The target is an NAD(P)H-dependent oxidoreductase from Alteromonadaceae: MHVIKALNWRYSVKQFSDHKLSQWQLDELLEATRLSPSSYGLQPYKILVISSQTLRERLVPFAFSQQQVSSSSHLLVFATRTDINTSLVDEYVSLASTKKGASPDSLAGYAEMAKSAINGMTKAQREQWAQQQTFVALGNMLTSAAMMEIDTCPIGGFEPDAFDRVLGLEAQQLTTTVICPIGRRDPSDKYGHYEKVRFDKNHLVMEQ

The starting design is a 74-residue minibinder: SLRELVRAHQDLDQDFVLLQAPEEVLESSEEALEAFVAGFARKTSPQGLPAAVAIQLLARASGETPEEAARRVS

Here is the predicted structure of the unmutated complex.
Amino acid sequence: MHVIKALNWRYSVKQFSDHKLSQWQLDELLEATRLSPSSYGLQPYKILVISSQTLRERLVPFAFSQQQVSSSSHLLVFATRTDINTSLVDEYVSLASTKKGASPDSLAGYAEMAKSAINGMTKAQREQWAQQQTFVALGNMLTSAAMMEIDTCPIGGFEPDAFDRVLGLEAQQLTTTVICPIGRRDPSDKYGHYEKVRFDKNHLVMEQ
Amino acid sequence: SLRELVRAHQDLDQDFVLLQAPEEVLESSEEALEAFVAGFARKTSPQGLPAAVAIQLLARASGETPEEAARRVS
């Protein structure tokens, strides 16, 4: 599907049908999401894919009874690393050396710059930065899903601490940033017929 | 009323879902609905937009200022 047509086609689905995405659809969407850009390439997040009906029903109360959490095909949980420190740079450098066949020395300047940048941030700045990267991955996933005719509903109204406890994320140095049911819309979902409200392009886009 | 304000908000909460009360809550008593919205304000990200929206809905429904509603919820 052409990207503009896809972005007009999608909306944030409030009622999902009982249709389940194929494993192929899920794998393709997750691959597209994995390819998201991030600052310094540090990718300070993980994406949990939850299919378990029992687990999702445990989560519904902590999304204030929003039923798409359990009624959709899958729930994606975008979790942000809480351990934003120099070892994150070491993880990336190790991977980049392997992928490029380059010595670690060839990346030393990059590594020192990234570590210096992290060390110069407060804990709050590190958290904000990492969450920004997570939202870039979310935005890429939403567009990719639309191009594949996969319905989504990004949700910001939930209890992050409760999600972290139920999913055991603290022990993994993760915290929940945003959640997104995915699947296929129910035709009865009234929001599927609503017109999108967007500022005109010349309101949002300033040509210099 | 709070119910009318919540329904109107939900019609606008289309792009990135913040608050969508279940129909059973929307059809409940005004007291139960108020408790739901107040609970949301306390338990979501308290310094973020979700909490701020919930407090505005409560304030408009009661005739309170947002500051008064925030104190009452906390």

The site is mostly loops. The binder's first helix meets target K190, Y191 and Y194. The following loop sets binder F16 among target F135, L138 and P154, while binder V17 pairs its backbone with target P154, G156 and G157. The binder's third helix covers target F64 and reaches E159. All structures and outcomes here are computed predictions, with nothing measured at the bench.

If the binder takes D11N in its first helix, it is predicted to bind about as strongly. Asparagine replaces the salt bridge to target K190 with a hydrogen bond and lets go of target Y194, so the charge seems dispensable.

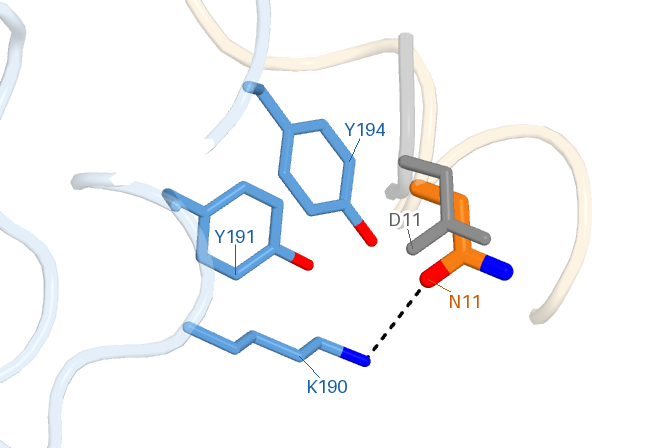
D11N, with the old side chain gray, the new one orange, and target K190, Y191 and Y194 blue. Each close-up shows one of several predicted models, with close polar atoms joined by dashes; only those that persist from model to model count as bonds in the text.

The next mutant combines D11E, F36Y, K43L and V53F, and its modelled grip stays about the same. Glutamate keeps the bonds to target K190 and Y194, tyrosine adds a hydrogen bond to the target's F64 backbone, and leucine rests on target F64 and E159 as lysine does. Binder position 53 has no steady contact either way.

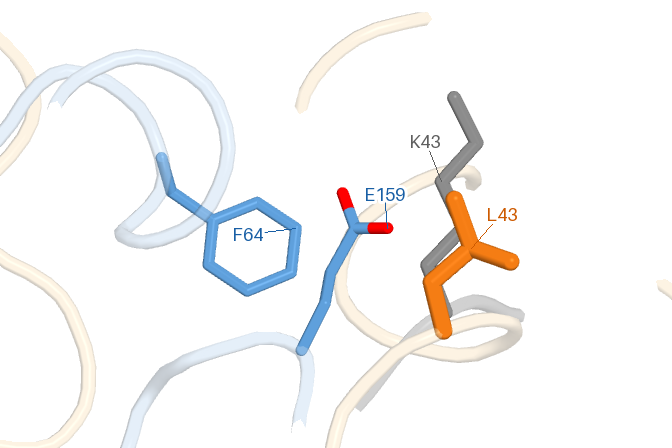
K43L beside target F64 and E159.

Against the running best, still the starting design, D11Q, D15L, Q20R and F36G together are predicted to lose on binding. The mutant cannot be placed reliably. D15L removes the charge that pairs with target R198 and F36G removes a ring from target F64, both plausible costs, but neither is isolated.

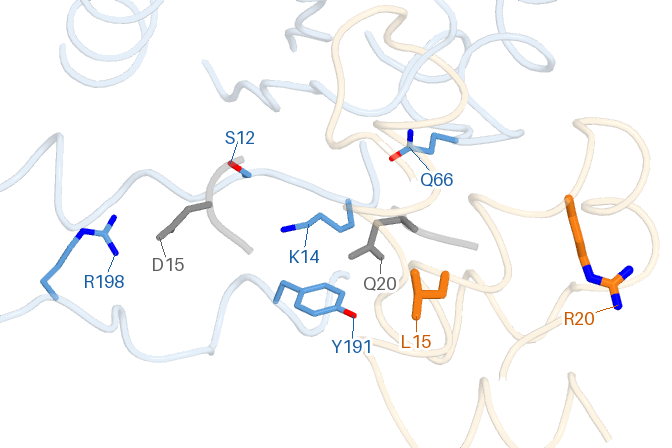
Q20R and D15L laid onto the earlier pose, with target S12, K14, Q66, Y191 and R198.

The expected effect of E67A is that binding gets neither stronger nor weaker. This fifth-helix position has no steady target contact. Elsewhere, binder D11 loses its salt bridge to target K190 and binder P22 leaves target S65, at no evident cost.

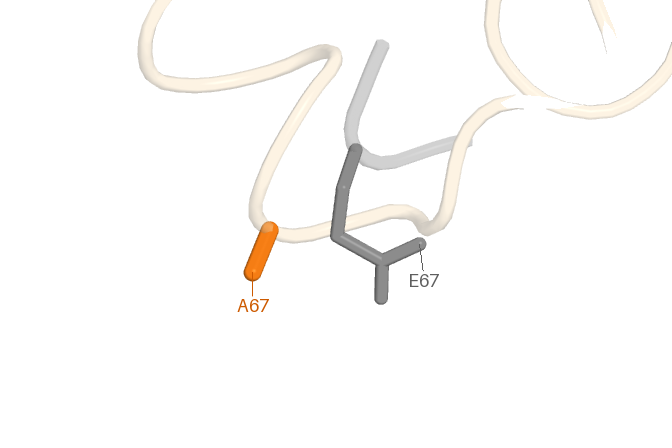
E67A, with no target residue close enough to draw.

With D15N and F40I, the binder is expected to bind about as strongly. The substitutions remove the charge facing target R198 and the ring lying on target F64 and G157. The new pose is uncertain, so contacts cannot explain the tie.

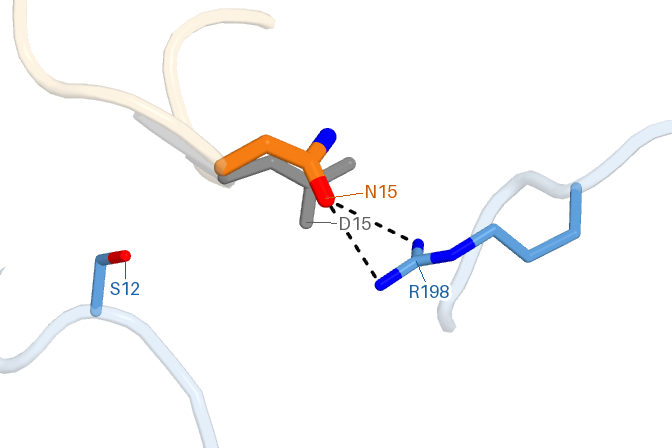
D15N with target S12 and R198.

The binder is altered by D11W and Q14K, leaving its predicted grip much as it was. Tryptophan trades polar bonds for packing against target Y194 and V197. The new lysine still lies along target Y191 and Y194 and keeps the backbone hydrogen bond to target K14, though not the one to S12.

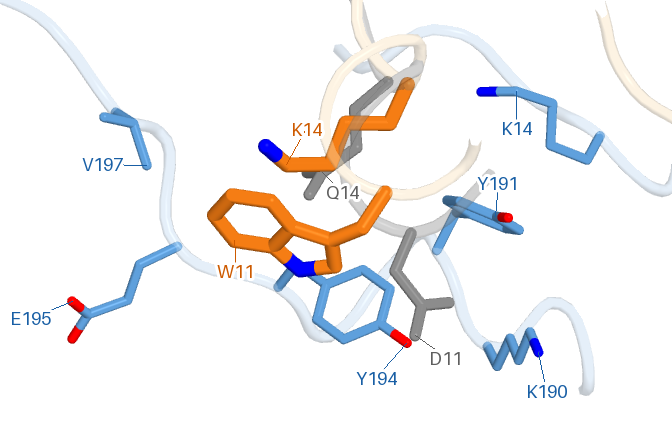
Q14K and D11W among target K14, K190, Y191, Y194, E195 and V197.

Against the running best, F16M with F40M ties on predicted binding. Binder M16 retains only target P154 from the phenylalanine's hydrophobic pocket, and binder M40 only target F64. Binder L18 and P50 settle onto target G156 and G157, which may compensate.

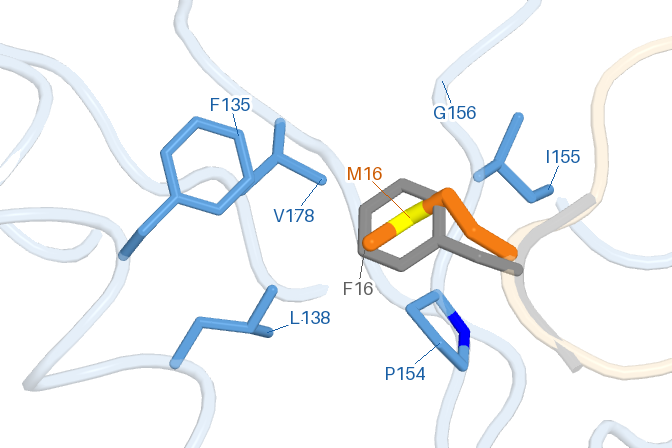
F16M with target F135, L138, P154, I155, G156 and V178.

D11Q alone has little computed effect on binding. Glutamine gives up the salt bridge to target K190 and only grazes target Y194. This suggests that the earlier loss involving D11Q depends on its companion substitutions.

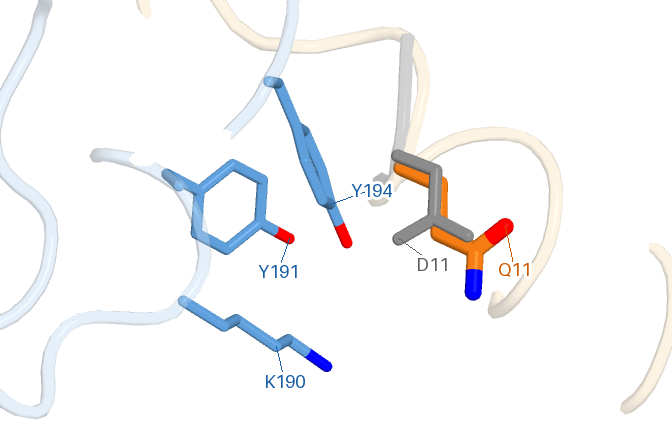
D11Q near target K190, Y191 and Y194.

If the binder takes G39R and S45R, it is predicted to bind more strongly. The original small residues only brush the target. Binder R39, in the third helix, now forms a salt bridge with target E159, while R45, in the next loop, lies against target P160 and hydrogen-bonds to the target's T176 backbone. Arginine's reach probably helps, though the credit cannot be divided. Both are carried forward.

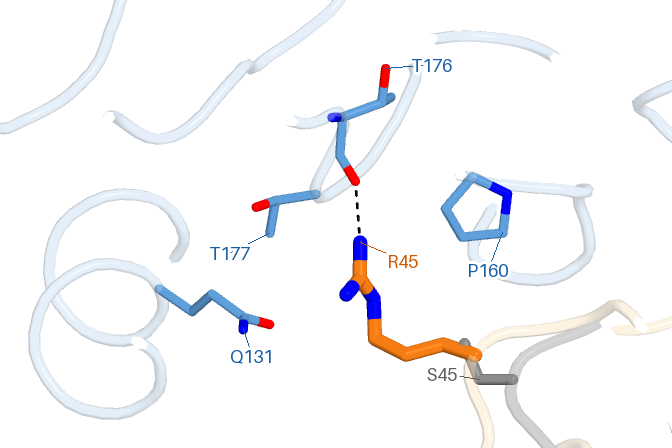
S45R with target Q131, P160, T176 and T177.

Adding F16W and K43L to this new running best loosens its modelled grip. No dependable pose emerges. Tryptophan may be too bulky for the pocket around target F135 and L138, especially as K43L has already appeared in a tie, but that is an inference.

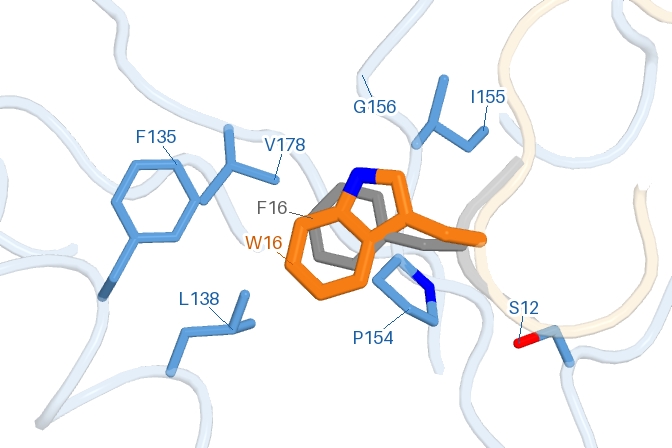
F16W with target residues including F135, L138, P154 and V178.

Against the running best, D11T, Q20F, F40R and R45P together are predicted to lose by a wide margin. The mutant's placement is unresolved. Proline cannot reproduce arginine's bond to target T176, and F40R puts a charge where a ring meets target F64, so either could contribute.

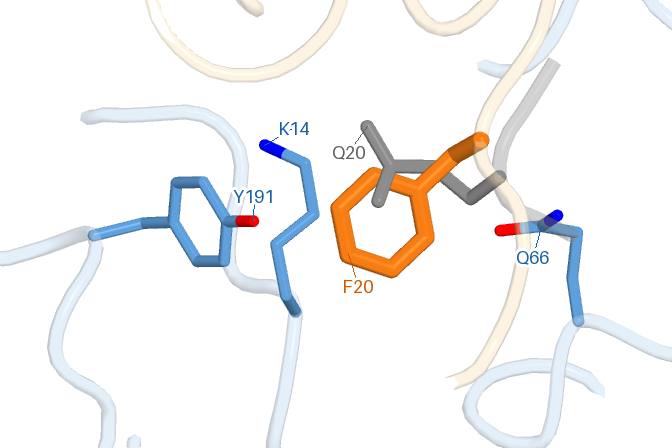
Q20F near target K14, Q66 and Y191.

The predicted effect of V17S is that binding gets much stronger. Serine keeps the loop's backbone pairing with target P154, G156 and G157, gives up valine's contact with target C153, and adds hydrogen bonds to target Q66 and Q68. A small hydroxyl seems to suit these amides better than valine's methyl groups. Neighboring contacts shift too, with binder Q14 now bonding to the target's E195 backbone. This mutant becomes the running best.

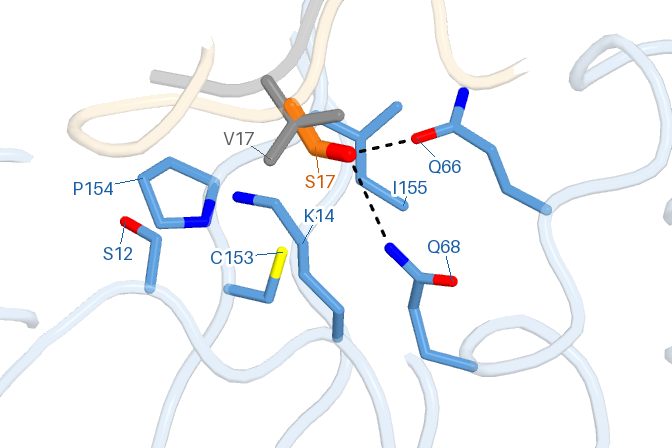
V17S with target residues including K14, Q66, Q68, C153 and P154.

With L18H, P22L, R39L and F40W, the binder is expected to bind less strongly. Histidine stays on target G156, and binder L22 adds target Q67 to its contact with S65. However, binder L39 forfeits the salt bridge to target E159, and binder W40 keeps target F64 but loses G157. The missing bridge is a plausible cause, though not an isolated one.

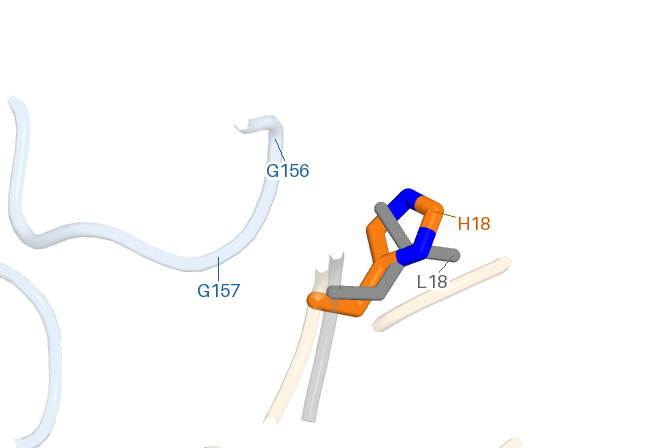
L18H beside target G156 and G157.

The binder is altered by L18I and K43L, and its computed grip is about unchanged. The new side chains touch target G156 and E159 respectively, as the old ones do. Binder K43 has no salt bridge to lose, which may be why its charge is expendable.

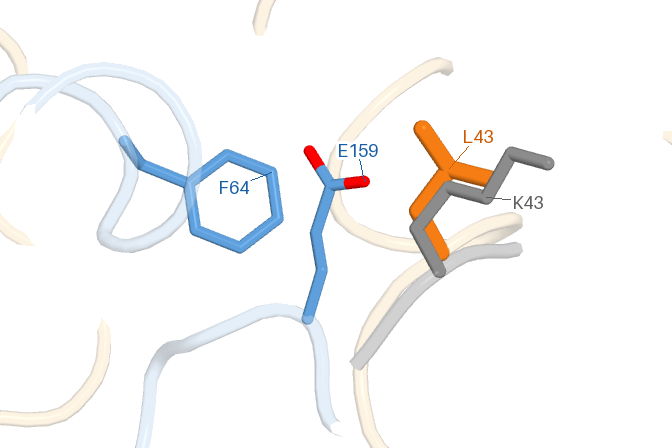
K43L with target F64 and E159.

Against the running best, Q10M with L49E is expected to win on binding. Binder position 10 bonds to target Y191 through its backbone before and after, and position 49, in the fourth helix, has no steady contact, so direct contacts do not explain the gain. Elsewhere, binder F16, T44 and P50 pick up packing with target F135, F64 and G156 respectively, while binder S17 loses its bond to target Q68. Both substitutions are kept.

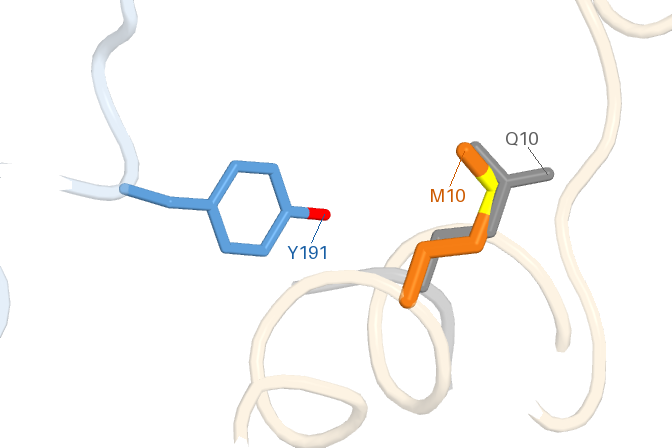
Q10M beside target Y191.

The effect of D11E, Q20F, A32E and R45G is that predicted binding gets weaker. Glycine abandons target P160 and the nearby backbone hydrogen bond, and binder E11 touches target Y194 without bridging to K190. Binder F20 adds contact with target Y191 as binder M10 loses its bond there, and binder E32 has no steady partner. The lost polar bonds may outweigh the new packing.

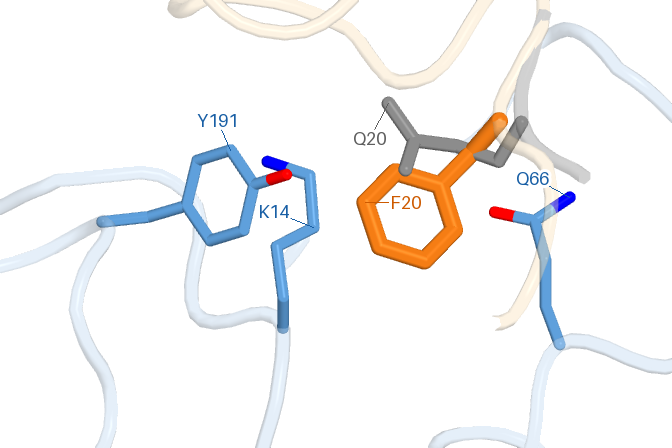
Q20F with target K14, Q66 and Y191.

If the running best takes D11E, F36W, K43L and Q47G, it is predicted to bind more strongly. Here glutamate keeps the bonds to target K190 and Y194, tryptophan covers target F64, leucine stays against target E159, and binder position 47 remains without steady contact. A broader ring or a more flexible loop might help, but the contacts change too little to say. All four are kept.

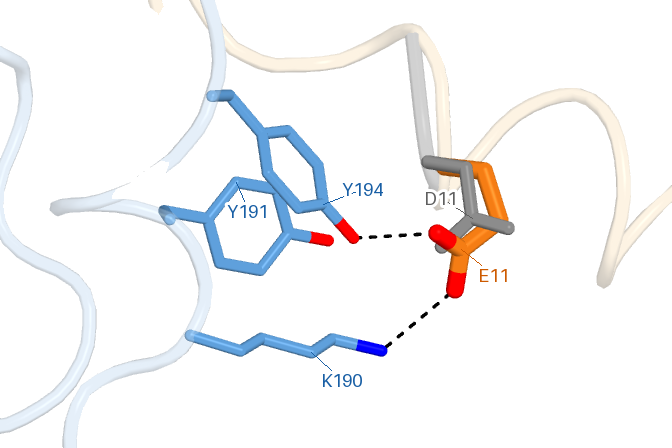
D11E with target K190, Y191 and Y194.

That mutant is the best overall, predicted to bind far better than the start, with a confidently modelled interface. It carries Q10M, D11E, V17S, F36W, G39R, K43L, S45R, Q47G and L49E: SLRELVRAHMELDQDFSLLQAPEEVLESSEEALEAWVARFARLTRPGGEPAAVAIQLLARASGETPEEAARRVS

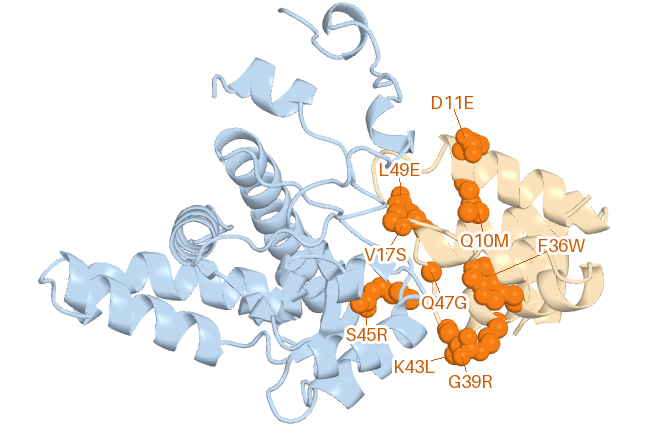
The final complex, with the target pale blue, the binder pale orange and the substituted side chains as orange spheres.

The predictions favor a binder whose loop pairs its backbone with target P154, G156 and G157. The clearest preference is for serine at binder position 17, within hydrogen-bonding reach of target Q66. Beside it, position 16 suits phenylalanine in the hydrophobic pocket and tolerates methionine. Aromatic residues at binder positions 36 and 40 cover target F64, although 40 also accepts other hydrophobic side chains. Arginines at binder positions 39 and 45 are favored as a pair, reaching target E159, P160 and the T176 backbone. Binder position 11 is permissive, and 43 needs no charge.

The predictions argue against removing those arginines, putting tryptophan at binder position 16, cutting 36 back to glycine or placing arginine at 40. Each of these warnings comes from mutants with several substitutions, so each is less certain than the preference for serine at 17.